Student: The target is an MSP domain-containing protein from Triticinae: MEVPNLFMQISAYPWELLEFDLLELNFPFEINKKIPCSLQLTNVTDDYVAFDIEMMGILRYCIEPEKRVVPPRSKCNVMVTLQPHERVPHAMVCKDELFILRCAAVSEGLTAEDISEDMLNKKSGKEEADKVTLKVVILPITVD

The starting design is a 64-residue minibinder: NDLNPKRIRRGAREEFPGWSDAQLDQFVEIFKTRFEAVKAANGYVTRLDMVRIWEQVRAIIEAQ

Predicted structure:
């Protein structure tokens, strides 16, 4: 019997600051429609964790929120919405679409407006900085 | 370049408290090697890749 969930467990791994409830972002494509994908982040530390999100590639997405500070042991829902397109994206385009999340432990009291590039992935000097890459999968839907 | 070996080692120490320092050093070294191989092949390393590497290297250390 196949055991498909062993490699797709949602719990946080020990190197992580945030747990992700998805391994890949899936968008069941429909022409001229917004396609949402919801992602839940869990701060699995006793620290405040700041994150920001960037989509890499040429397709258009709306991300809400694009950045936030997550309190210790708390959850944050992120909605990523693929914007309407008049035609199915070419397979070559879909292969380069990535979701990049950067995060770091931060001091209590910071707000999303306080989040800076140096804080999240540059040479901050803190061991707690992290970068998480998720593949974006655009799923073709055939309508008969 | 994007890998944080200190965090990987700390995570393994916490997950596998019975491992020796030699086992932790080996774990990190093999992990880094596989990470770089995936990065070279694909241009990036996804979270799914990280999960797969972790489980593979853990199994290698435990088979010894």

Where do they meet?

Tutor: The binder's first and third helices gather around the target's Tyr13, Pro14 and Trp15 loop. Binder Arg7 and Arg10 reach a second target loop at Glu127, while binder Arg47 pairs its backbone with a target strand at Thr133. All structures and outcomes here are computed, not measured.

Student: Is R7F a help, a hindrance, or neither?

Tutor: A large predicted hindrance. Arg7 rests against target Trp15 and hydrogen-bonds to the backbone of Glu127 and Ala129. With phenylalanine, no reliable binding arrangement emerges, plausibly because its ring cannot donate those bonds.

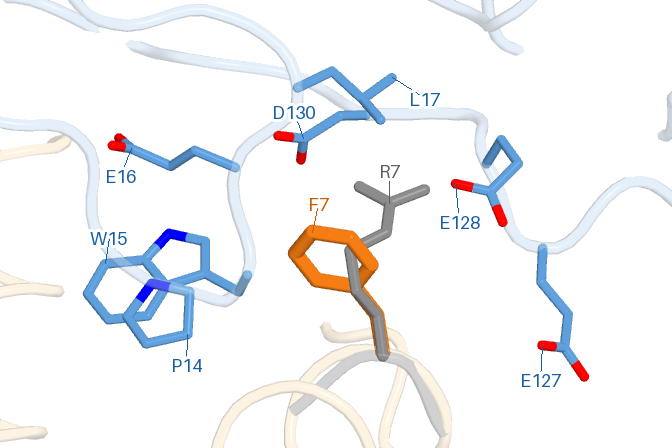
R7F laid onto the earlier pose, with the old side chain gray, the new orange, and target residues including Trp15 and Glu127 blue. Here and below, any dashes link polar atoms that lie close in one sampled model; the text follows the consensus of the predictions, so the two can differ.

Student: Does N1S make the binder stickier?

Tutor: Yes, it is predicted stickier and becomes the baseline. The terminal Asn1 has no lasting contact, while serine just grazes target Lys123 and the binder repositions. So faint a contact hardly explains the gain.

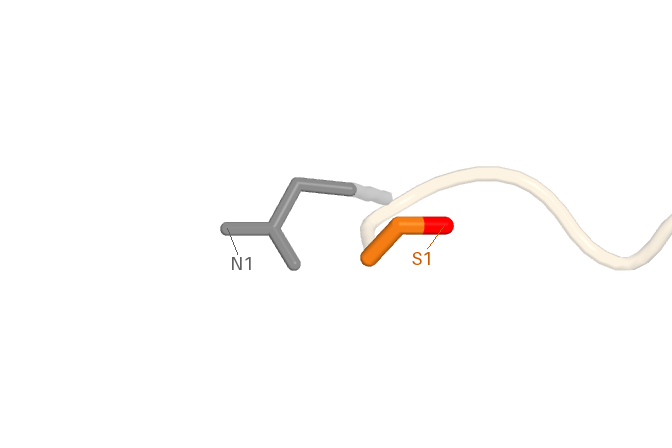
N1S, with no target residue close enough to draw.

Student: Is the E14R candidate a better binder than the baseline?

Tutor: Yes, by prediction, and it is carried forward. In the first helix, Glu14 has no steady partner, whereas arginine hydrogen-bonds to the backbone of target Pro14. A long donor can reach a carbonyl that glutamate cannot bond with. Binder Arg47 also gains a bond to target Gln9's backbone and leaves Phe20.

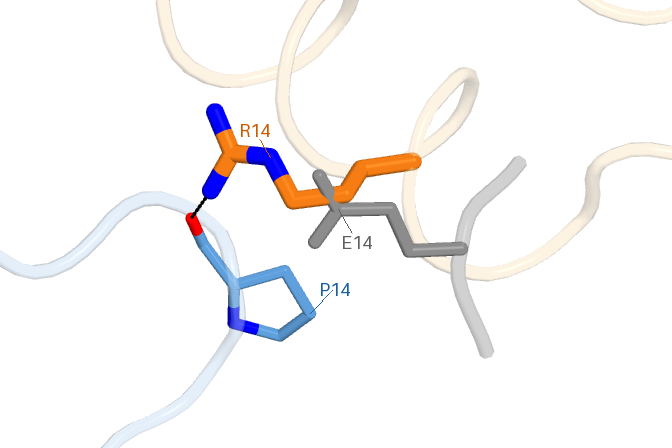
E14R beside target Pro14.

Student: What is your verdict on L3F/E15A/T46I?

Tutor: A predicted help, giving a new baseline. Phe3 loses leucine's faint contact with target Lys122, and Ala15 meets target Pro14 as glutamate does. Ile46, in a loop, keeps target Thr133 and adds Lys135, perhaps suiting the lysine's hydrocarbon stem. Binder Ser1 gains a backbone bond to Thr133, while Arg14 loses its bond. No single mutation can take the credit.

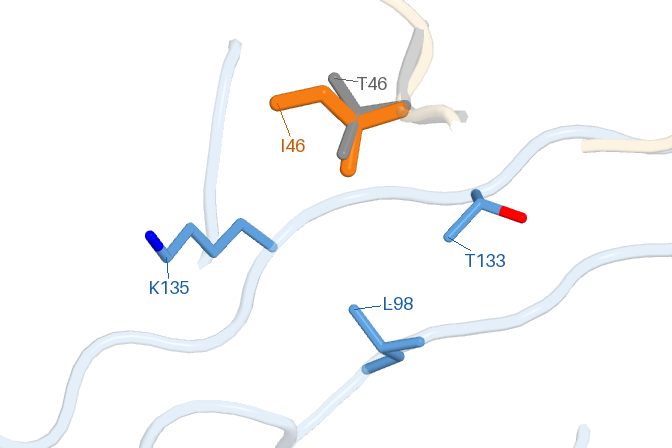
T46I with target Leu98, Thr133 and Lys135.

Student: Is the binder stickier with G11I?

Tutor: No, it is modelled as far less sticky. Gly11, in the first helix, only brushes target Pro14 and Trp15. Isoleucine presses against both, but binder Ser1 and Asp2 lose their links to target Thr133 and Lys131. The added bulk may keep the helix from seating closely.

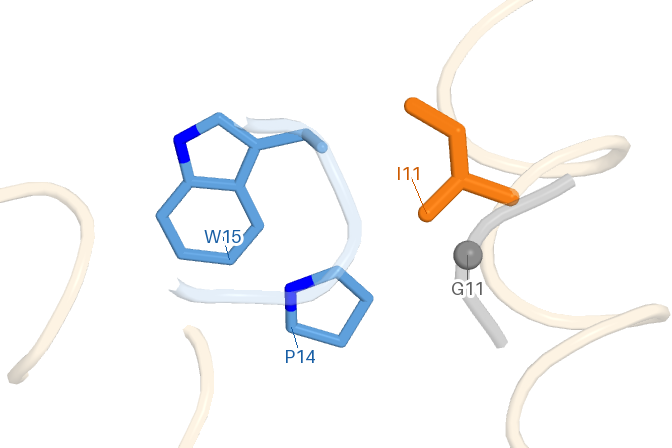
G11I with target Pro14 and Trp15.

Student: Does W54L give a better binder?

Tutor: No, a far poorer one in the predictions. Trp54, in the third helix, spans target Tyr13, Pro14 and Trp15, and with leucine the binder cannot be placed confidently. That ring-rich loop probably needs a broad, flat partner.

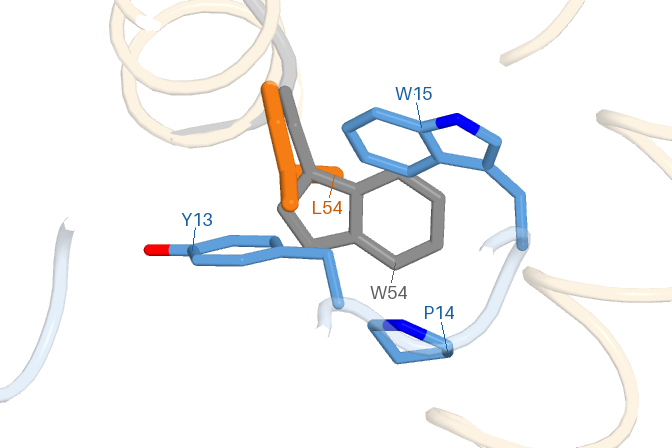
W54L laid onto the earlier pose, with target Tyr13, Pro14 and Trp15.

Student: Does R47G help or hinder?

Tutor: It is predicted to hinder greatly. From the third helix, Arg47 forms a salt bridge with target Glu16, bonds to the backbone of Gln9 and Ser11, and lies against Val132 and Leu134. Glycine keeps only the backbone bond to Thr133, and the binder shifts. Backbone pairing alone seems insufficient.

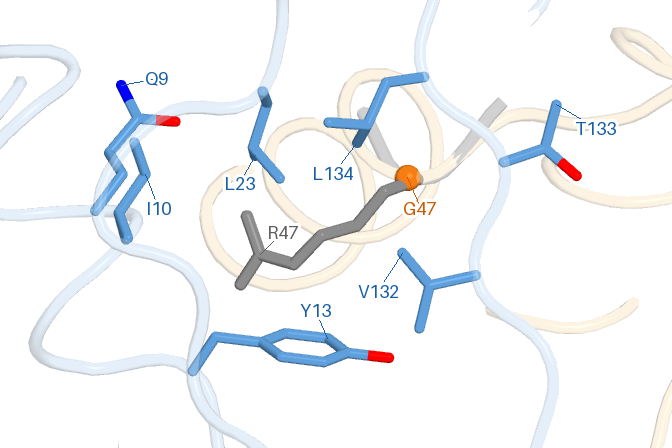
R47G with target residues including Gln9, Val132, Thr133 and Leu134.

Student: Does A15E add stickiness?

Tutor: No, predicted stickiness is about equal, so Ala15 stays. Both side chains rest on target Pro14. Since this reverses one part of the earlier triple mutation, that gain probably comes from L3F, T46I or both.

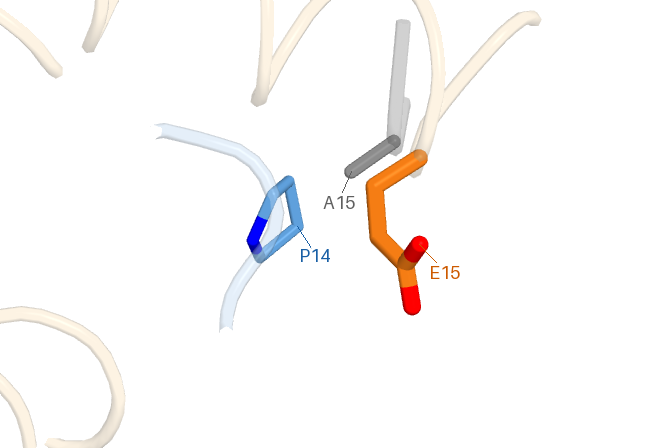
A15E beside target Pro14.

Student: Is the S1P candidate better than the baseline?

Tutor: No, they are computed to be on par, and Ser1 stays. Proline trades serine's backbone bond to target Thr133 for contact with Lys131, against which binder Asp2 stops packing. The changes may roughly cancel.

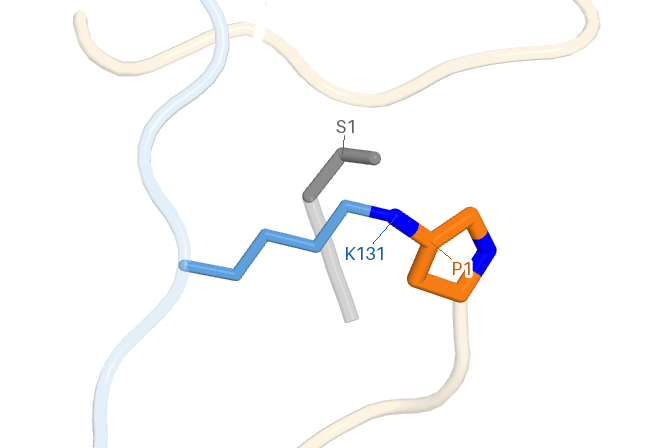
S1P near target Lys131, with the old binder laid onto the new pose.

Student: Is S1Q/I8L/R34Y a help, a hindrance, or neither?

Tutor: A large hindrance, as modelled. Gln1 still bonds to target Thr133, and neither residue at binder position 34 has a steady target contact. Leu8 only skims target Trp15, where isoleucine sits snugly, and binder Asp2 and Asn4 lose links to target Lys131 and Ala129. A looser fit at Trp15 is plausible, but the mutations are not separated.

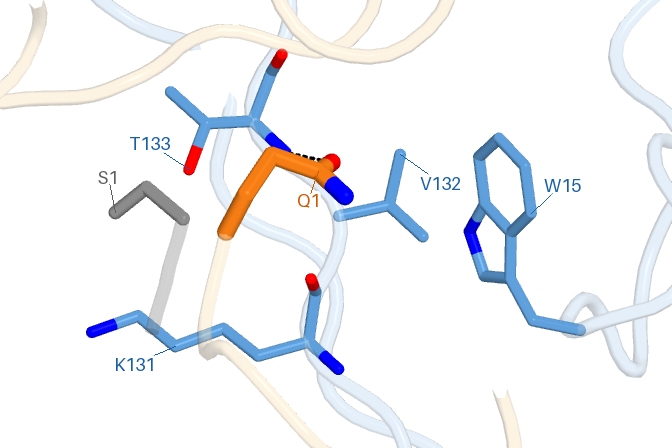
S1Q with target Trp15, Lys131, Val132 and Thr133.

Student: Does M50F make it stickier?

Tutor: No, far less sticky by prediction. Both residues contact target Trp15 from the third helix, but binder Arg7 rearranges, losing its packing against target Leu17 and Ala129 while gaining polar contacts. A rigid ring may crowd a space that flexible methionine fits.

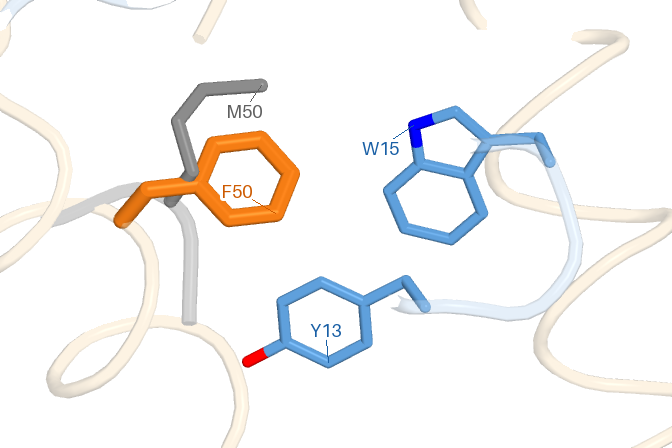
M50F with target Tyr13 and Trp15.

Student: Is R10I/R47E/E55D an improvement on the baseline?

Tutor: No, it is predicted far poorer, with no dependable placement on the target. The baseline's Arg10 and Arg47 pair with target Glu127 and Glu16, and its Glu55 bonds to target Tyr13. Removing both positive charges and putting an acid near Glu16 likely spoils the charge match, though each mutation's share is unknown.

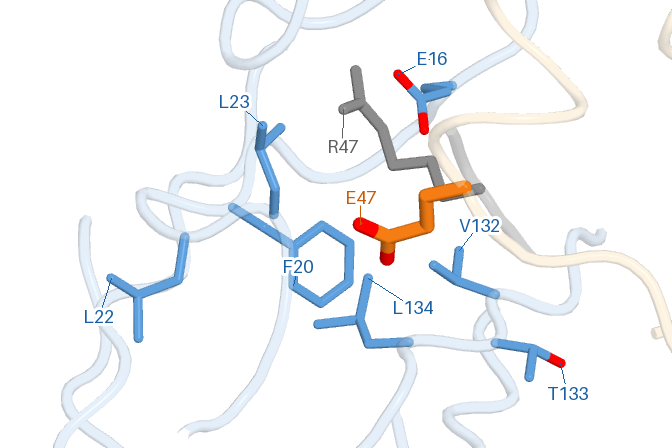
R47E laid onto the earlier pose, with target residues including Glu16, Val132 and Leu134.

Student: What is the verdict on I8F/Y44H/V51M?

Tutor: A predicted hindrance. Phe8 keeps contact with target Trp15. In the binder's loop, His44 keeps target Leu98 but loses tyrosine's contact with Asp96. Met51 reaches beyond target Tyr13 to Gln9 and Leu23, while binder Asp2 loses its salt bridge. No one mutation can be blamed, but wider contact evidently guarantees nothing.

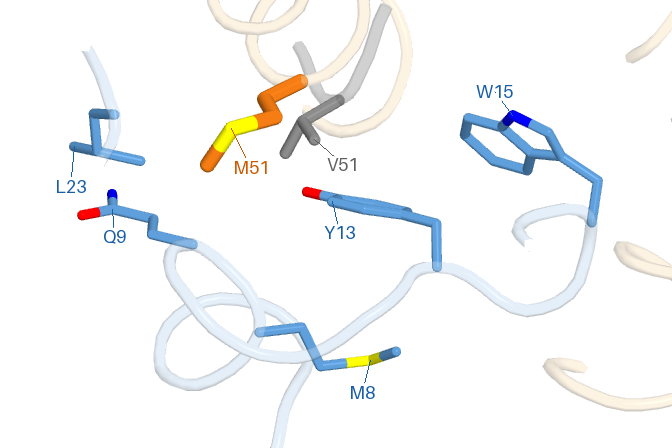
V51M with target residues including Gln9, Tyr13 and Leu23.

Student: Is R7A/Y44L/V51F any stickier?

Tutor: No, it is expected to be far less sticky. Ala7 merely grazes target Trp15, giving up arginine's bonds to the Trp15 and Glu127 backbones. Leu44 loses target Asp96, Phe51 adds target Met8 and Trp15, and the binder moves. Losing Arg7 is a likely cause, given R7F, though the others may contribute.

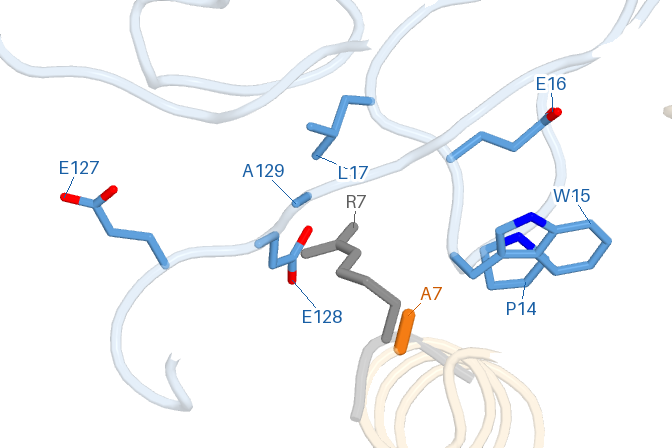
R7A with target residues including Trp15, Leu17, Glu127 and Ala129.

Student: Does E55Y make a better binder?

Tutor: No, the predictions put them on par, so Glu55 stays. Tyrosine gives up the hydrogen bond to target Tyr13 but still lies against it, and reaches Met1 and Pro4. The extra packing may offset the lost bond.

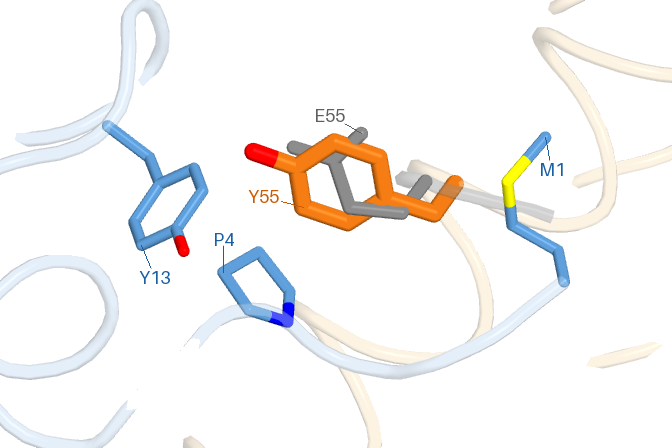
E55Y with target Met1, Pro4 and Tyr13.

Student: Does A15V/Y44R/R47M help, hinder, or neither?

Tutor: It hinders predicted binding. Val15 stays on target Pro14, and Arg44 loses target Asp96. Met47 keeps the backbone bond and packing along the target strand, but lacks arginine's salt bridge and side-chain hydrogen bonds, and the binder shifts. Methionine may replace only arginine's nonpolar role, although its effect is not isolated.

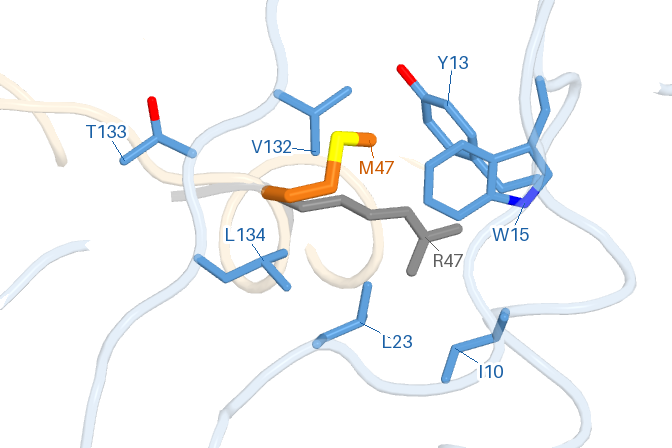
R47M with target residues including Tyr13, Trp15, Val132 and Leu134.

Student: Does W54F make the binder stickier?

Tutor: No, it is predicted less sticky. Phenylalanine still meets target Tyr13, Pro14 and Trp15, though binder Asp2 loses its salt bridge. The setback is milder than with leucine, suggesting that an aromatic face matters and a larger one fits better.

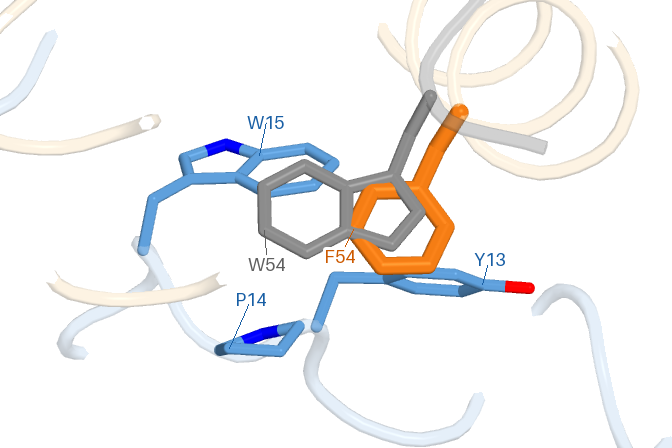
W54F with target Tyr13, Pro14 and Trp15.

Student: Which design is best overall?

Tutor: The one carrying N1S/L3F/E14R/E15A/T46I. It is predicted to bind far better than the start, with a confidently modelled interface. Its sequence is: SDFNPKRIRRGARRAFPGWSDAQLDQFVEIFKTRFEAVKAANGYVIRLDMVRIWEQVRAIIEAQ

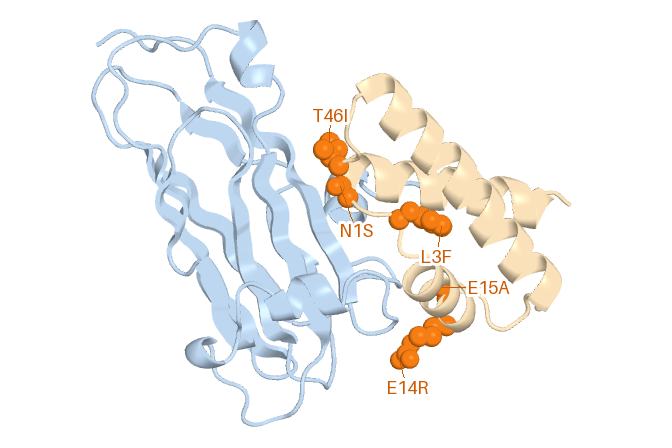
The final complex, with the target pale blue, the binder pale orange, and side chains that differ from the start as orange spheres.

Student: What does this target want from a binder?

Tutor: The predictions favor a close nonpolar fit around the target's Tyr13, Pro14 and Trp15. On the binder, that means a broad tryptophan at 54, flexible methionine at 50 and tiny glycine at 11. Its Ile8 and Val51 complete that surface, and its Tyr44 covers target Asp96 and Leu98, though evidence for these three comes only from combined mutations.

They also favor binder arginines at 7 and 47, which combine packing with bonds to the target's backbone, and complementary charges facing target Glu16, Glu127 and Lys131. Serine at binder position 1 and arginine at 14 each bring a gain, and Phe3 and Ile46 arrive together in another. Positions 1, 15 and 55 tolerate some variation.

They argue against shrinking the binder's Trp54, replacing Arg7 or Arg47, or adding bulk at positions 11 and 50, beside the target's Trp15.